Engineer: The target is a 3-hydroxyacyl-ACP dehydratase from an unclassified Bacteroidota organism, possibly one domain of it. Its sequence is: MKDLAKIFELIPQRLPMVMVDEHIYTNENKTQTKFKIDNDSFFCEDGYLSEAGILENMAQSAATRLGYSYIAKAKGNPPIGIIATMQDIQILEFPKAGNDIFTEITFVDEIMGITLVDCKTFCNNKEIAFCKMKILLRE

The starting nanobody, numbered sequentially rather than by an antibody scheme, is: QVQLAESGGGLVQPGGSLRLSCSASGGNNIILAMGWYRQAPGKQRELVASITYSRGSKTNYADSVKGRFTISRDNVEKRVYLEMNNLKPEDTAVYYCNAYVLIQQYWGQGTQVTVSS

Computed backbone of the complex, before any changes:
Amino acid sequence: MKDLAKIFELIPQRLPMVMVDEHIYTNENKTQTKFKIDNDSFFCEDGYLSEAGILENMAQSAATRLGYSYIAKAKGNPPIGIIATMQDIQILEFPKAGNDIFTEITFVDEIMGITLVDCKTFCNNKEIAFCKMKILLRE
Amino acid sequence: QVQLAESGGGLVQPGGSLRLSCSASGGNNIILAMGWYRQAPGKQRELVASITYSRGSKTNYADSVKGRFTISRDNVEKRVYLEMNNLKPEDTAVYYCNAYVLIQQYWGQGTQVTVSS
Repeated sequence: MKDLAKIFELIPQRLPMVMVDEHIYTNENKTQTKFKIDNDSFFCEDGYLSEAGILENMAQSAATRLGYSYIAKAKGNPPIGIIATMQDIQILEFPKAGNDIFTEITFVDEIMGITLVDCKTFCNNKEIAFCKMKILLRE
Repeated sequence: QVQLAESGGGLVQPGGSLRLSCSASGGNNIILAMGWYRQAPGKQRELVASITYSRGSKTNYADSVKGRFTISRDNVEKRVYLEMNNLKPEDTAVYYCNAYVLIQQYWGQGTQVTVSS
């Protein structure tokens, strides 16, 4: 059974729409998260995590970074009004249920309130997906 | 900004059928799932059915509608349907379309379904 208490302090999503199990670390430039693919997960289909699941995992990993930064800087509760858009989506492999995926969010820039990040997801030490993401906070 | 438009509600006799439709428009957002919720007067909004926008089109249904309602989606357009069969007076509610778009949810304005003689 997953212990989601720590991740629930960082992001507002709740079961069954939780696509991050663990915050591994956050530093100036990077955030890493972990997610174990359960066969009965909302976005798991025919024994594999779907594209939708991979993309939501990336978006929630970016939200995890923001939530962690809010707590570390004593800015109050993590934001709930996150708007995410993605570009250059490439899925190289759909990861099999039973595996862990690790997602790395890399800070690229911040321009006029929009945060730009690169997202890479790994399974079995291989990159299986990436995208570029824009994050905007509302309210 | 995703906008949702519902249609297909109305008045029907017990045992009758209705088909709801919902289309999503606006923005270049990636829709991950769509579904239907309903709210009867004095009650909380509850999930009726949902469907993922993935190859397998995974569905989920409230126990109260299993076997009577079927959710489906258009593979080309961002549109979802709810086929409601063997309708009962307790299905009377405002039905809301819902879309899940990367950590955000969007809602339609609702369409009234009334099951009455």

Where does it sit?

Analyst: Its CDR2 loop meets the target loop carrying Phe42, Phe43 and Glu45. CDR1 and CDR3 reach the target's helix around Glu56 and strand residues from Ile82 to Met86. These structures and outcomes are model predictions, and experiments might show otherwise.

Engineer: What about valine in place of Ser54 in CDR2 and threonine in place of Ile103 in CDR3?

Analyst: Ser54 hydrogen-bonds to target Glu45, while Ile103 rests against target Gln13, Ala59, Gln60 and Ile82. This candidate ranks far lower than the start. No reliable pose emerges, so lost hydrophobic packing is only a possible cause.

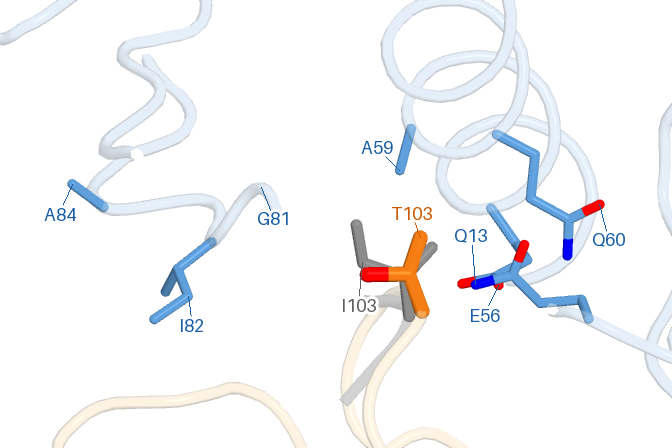
Threonine (orange) in place of Ile103 (gray), with target residues including Gln13, Ala59 and Gln60 (blue). Here and below, any dashes link polar atoms that lie close in one sampled model; the description keeps to bonds found in a majority of the models.

Engineer: And leucine in place of Asn29 in CDR1, with isoleucine in place of Gly56 in CDR2?

Analyst: Asn29 has no lasting contact, and Gly56's backbone hydrogen-bonds to target Glu45. The predicted effect is negative, with a pose too uncertain to explain it.

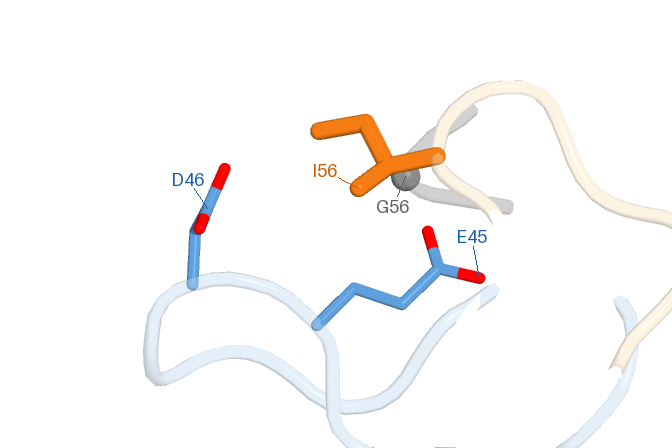
Isoleucine in place of Gly56, near target Glu45 and Asp46.

Engineer: Suppose leucine in place of Asn29 comes with glycine in place of Ser54?

Analyst: Only Ser54 has a steady partner, target Glu45. The candidate ranks lower. Neither new residue holds a contact, and binder Gln104 loses its hydrogen bond to target Ile82, so missing polar contacts may contribute.

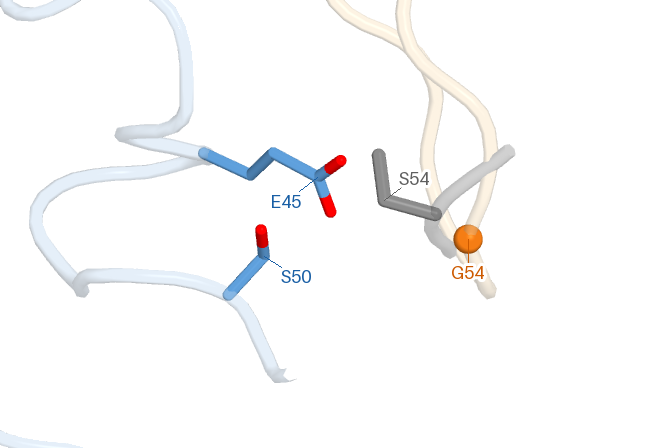
Glycine in place of Ser54, near target Glu45 and Ser50.

Engineer: How about isoleucine in place of Gly56, with threonine in place of Gln104 in CDR3?

Analyst: The originals hydrogen-bond to target Glu45 and the target Ile82 backbone, respectively. These mutations are predicted to destabilize the complex. Both replacements only graze the target, and binder Thr52 loses its bond to Glu45, suggesting hydrogen bonds given up for little return.

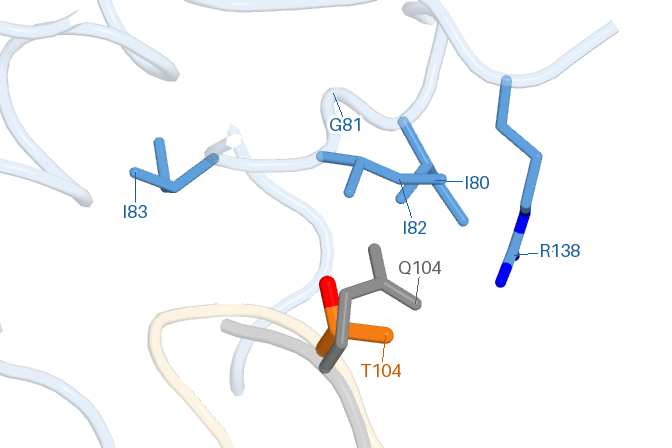
Threonine in place of Gln104, near target Gly81 and Ile82.

Engineer: What of asparagine in place of Arg55 in CDR2 and asparagine in place of Leu102 in CDR3?

Analyst: Arg55 touches target Phe94, and Leu102 lies against target Leu55, Ala59 and Met86. The predicted effect is strongly negative. There is no dependable pose, though a small polar amide would plausibly suit Leu102's hydrophobic surroundings poorly.

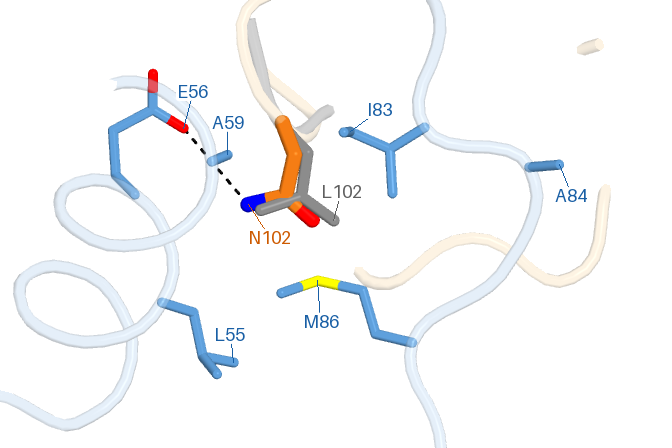
Asparagine in place of Leu102, near target Leu55, Ala59 and Met86.

Engineer: And serine in place of Gly56, with phenylalanine in place of Tyr100 in CDR3?

Analyst: Gly56 bonds to target Glu45; Tyr100 touches target Met17 and hydrogen-bonds to target Glu56. This ranks lower, and its placement is uncertain. Removing tyrosine's hydroxyl could matter, but the two mutations cannot be separated.

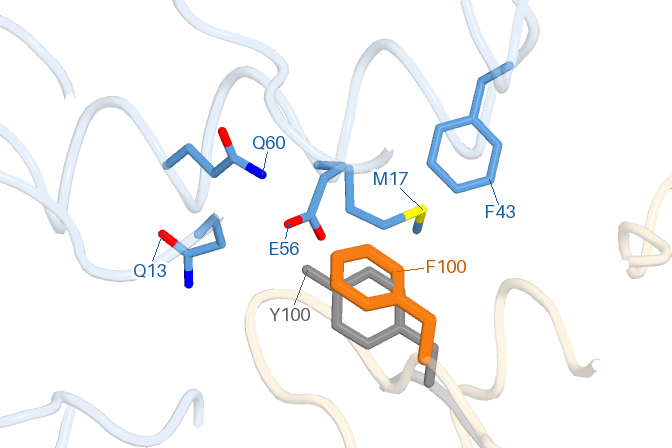
Phenylalanine in place of Tyr100, near target Met17 and Glu56.

Engineer: What about arginine in place of Gly56 and valine in place of Ile103?

Analyst: Gly56 meets target Glu45, while Ile103 spans the target's helix and Ile82. The predicted effect is negative. Arginine forms a salt bridge with target Asp46, but the shorter valine misses Ile82 and binder Gln104 loses its bond there, perhaps outweighing that gain.

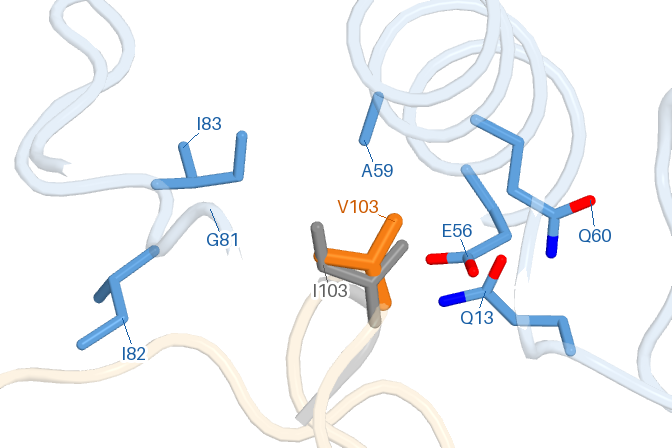
Valine in place of Ile103, near target Ala59, Gln60 and Ile82.

Engineer: How do tryptophan in place of Leu32 in CDR1 and tyrosine in place of Gln104 fare?

Analyst: Leu32 contacts target Phe43, Ala52 and Glu56, and Gln104 holds target Ile82. The candidate ranks about level, so the start remains the running best. Tryptophan adds target Leu55 and Met86 and a hydrogen bond to Glu56, while tyrosine leaves Ile82 for target Arg138. Gains and losses may cancel.

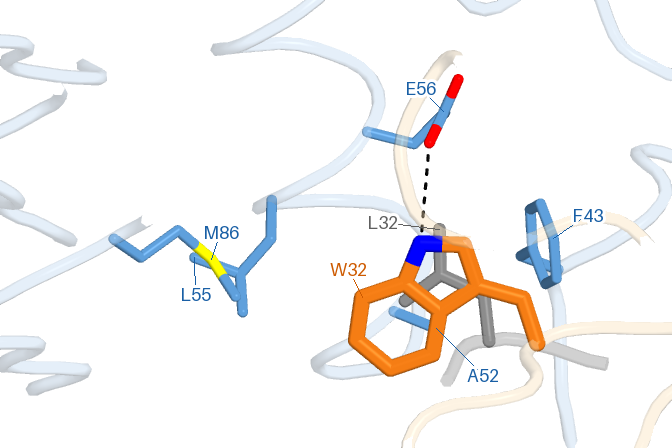
Tryptophan in place of Leu32, near target Phe43, Leu55, Glu56 and Met86.

Engineer: And glycine in place of Ser54 together with isoleucine in place of Gly56?

Analyst: Both originals hydrogen-bond to target Glu45. This candidate ranks higher and becomes the running best, carrying both mutations forward. Gly54 only brushes Glu45, Ile56 settles against target Glu45 and Asp46, and binder framework residue Asn60 reaches target Pro16. Each mutation ranks lower in its other pairings, so glycine's flexibility may help the bulky isoleucine fit.

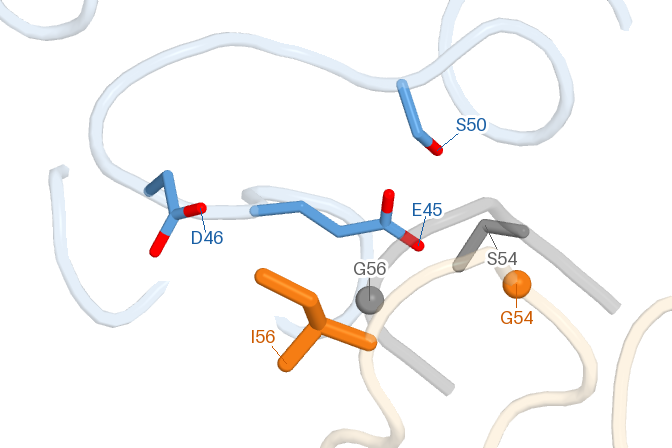
Glycine in place of Ser54 and isoleucine in place of Gly56, near target Glu45 and Asp46.

Engineer: From there, what about tyrosine in place of Leu102 and threonine in place of Gln104?

Analyst: Leu102 now touches target Leu55 and Met86, and Gln104 leans on target Ile82. The predicted effect is strongly positive, and both mutations join the running best. Tyr102 keeps leucine's partners and adds target Glu56 and Ile83, while Thr104 hydrogen-bonds to the target Gly81 backbone. The larger ring probably fills this surface better. Threonine also appears in a lower-ranked candidate, so any benefit from it may depend on context.

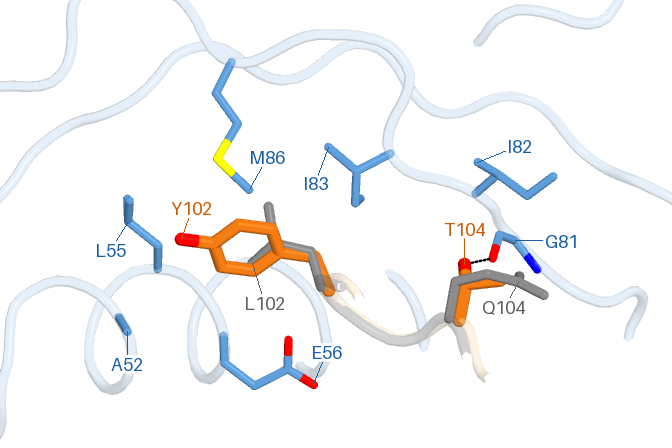
Tyrosine in place of Leu102 and threonine in place of Gln104, near target Leu55, Gly81, Ile83 and Met86.

Engineer: What happens with leucine in place of Asn29 and leucine in place of Tyr102?

Analyst: Asn29 still lacks a steady partner, whereas Tyr102 bridges the target's helix and strand. This ranks far lower than the running best. Leu29 skims target Ile83 and Leu102 keeps most of tyrosine's partners, but binder framework contacts with target Pro16 disappear. That supports a role for tyrosine, although every candidate containing Leu29 also ranks lower.

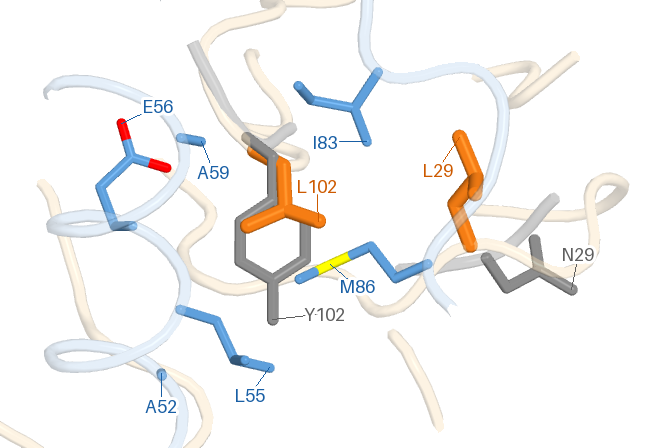
Leucine in place of both Tyr102 and Asn29, with target Leu55, Ile83 and Met86.

Engineer: And leucine in place of Lys58 in CDR2, with serine in place of Ile103?

Analyst: Lys58 hydrogen-bonds to the target backbone at Ser41 and Cys44 and lies along Phe42. Ile103 contacts target Ala59, Gln60, Gly81 and Ile83. The pair is predicted to destabilize the complex greatly. No trustworthy pose shows why, but leucine lacks lysine's hydrogen-bonding amine, and serine offers little hydrophobic surface.

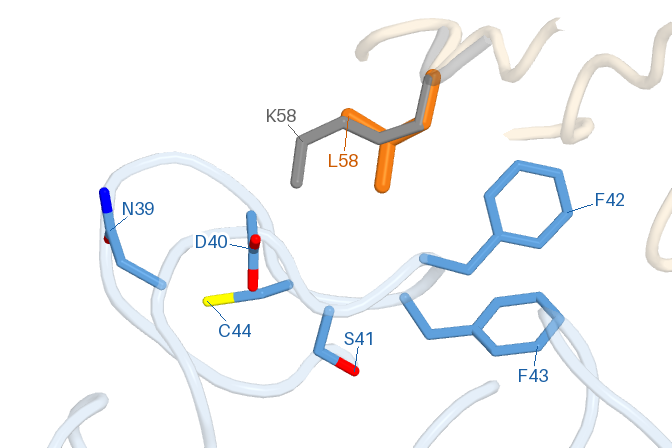
Leucine in place of Lys58, overlaid on the earlier design's pose near target Ser41, Phe42 and Cys44.

Engineer: How about isoleucine in place of Leu32 and arginine in place of Tyr102?

Analyst: Leu32 touches target Phe43 and Glu56; Tyr102 covers target Leu55, Glu56, Ile83 and Met86. The candidate ranks lower. Isoleucine gains target Ala52, but neither replacement reaches Glu56, and arginine also misses Ile83. Reduced coverage may be responsible, and the added positive charge finds no salt bridge.

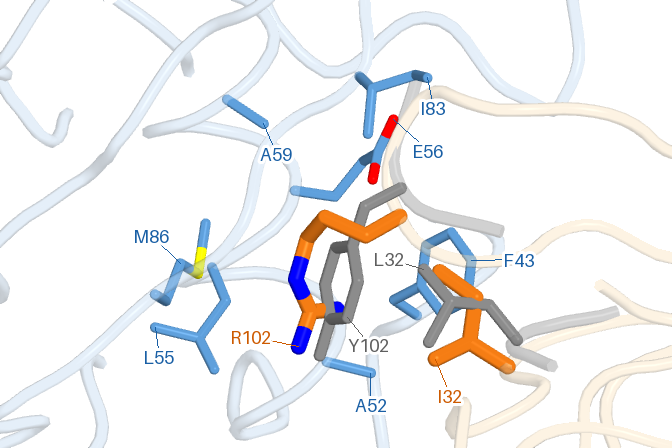
Arginine in place of Tyr102 and isoleucine in place of Leu32, near target Phe43, Glu56 and Met86.

Engineer: What of threonine in place of Leu32 and leucine in place of Ile103?

Analyst: Leu32 sits against target Phe43 and Glu56, while Ile103 links the target's helix with Gly81 and Ile83. The predicted effect is negative. Threonine trades Glu56 for target Ala52, and leucine shifts toward target Ala63, Ile82 and Ala84. Binder Tyr102 loses Ile83 and binder Thr104 switches its bond from Gly81 to Ile82, suggesting that side-chain shape influences how CDR3 sits.

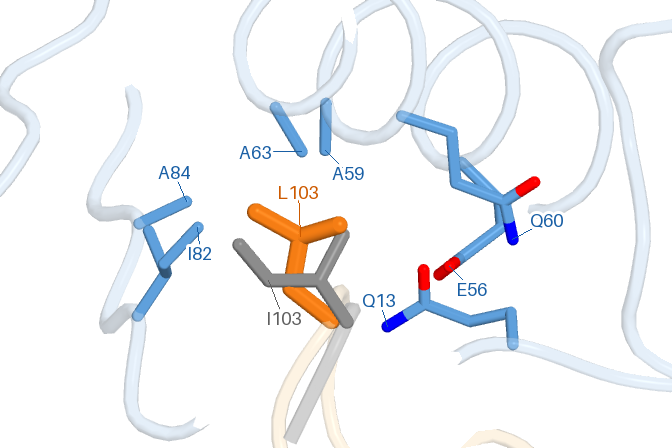
Leucine in place of Ile103, near target Ala59, Ala63, Ile82 and Ala84.

Engineer: And serine in place of Leu32, with lysine in place of Arg55?

Analyst: Leu32 meets target Phe43 and Glu56, and Arg55 now forms a salt bridge with target Asp46. This ranks far lower. Serine retains only Phe43, while lysine keeps a backbone bond to target Glu45 but loses the salt bridge despite its charge. Binder Tyr100 also loses its bond to Glu56, so both contact patches probably suffer.

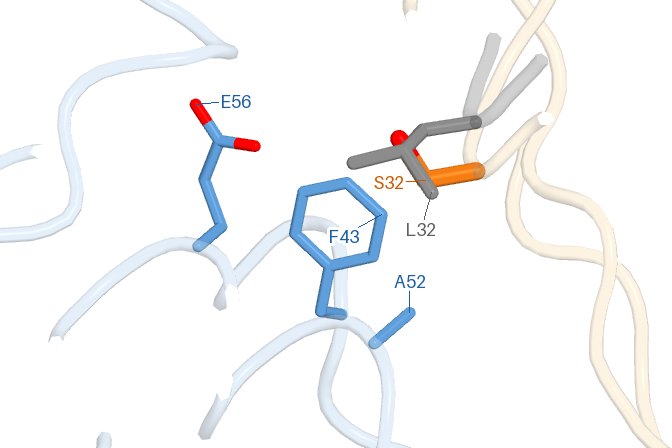
Serine in place of Leu32, near target Phe43, Ala52 and Glu56.

Engineer: Which candidate is best overall?

Analyst: The one carrying Gly54, Ile56, Tyr102 and Thr104, which ranks far higher than the start and has a confidently predicted interface. Its sequence is: QVQLAESGGGLVQPGGSLRLSCSASGGNNIILAMGWYRQAPGKQRELVASITYGRISKTNYADSVKGRFTISRDNVEKRVYLEMNNLKPEDTAVYYCNAYVYITQYWGQGTQVTVSS

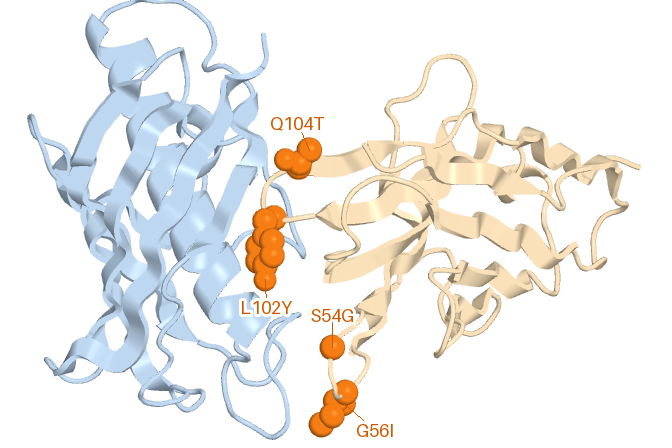
The final complex, with the target pale blue, the binder pale orange and side chains that differ from the start as orange spheres.

Engineer: So what does this target want from a binder?

Analyst: The mutations come in pairs, so individual preferences are inferences. In CDR3, the predictions favor Tyr100 hydrogen-bonding to target Glu56 and Gln60, aromatic Tyr102 and branched Ile103 spanning the target's helix and strand, and compact Thr104 bonding to the strand's backbone. In CDR1, they favor a sizeable hydrophobic residue such as Leu32 against target Phe43 and Glu56.

In CDR2, they favor flexible Gly54 paired with Ile56, Arg55 reaching target Asp46, and Lys58 bonding to the target loop's backbone. They argue against leucine at binder position 29 and small polar side chains at 32, 102 or 103. Even conservative swaps at binder positions 55, 100 and 103 appear only in lower-ranked candidates, so matching charge or hydrophobicity alone may not be enough.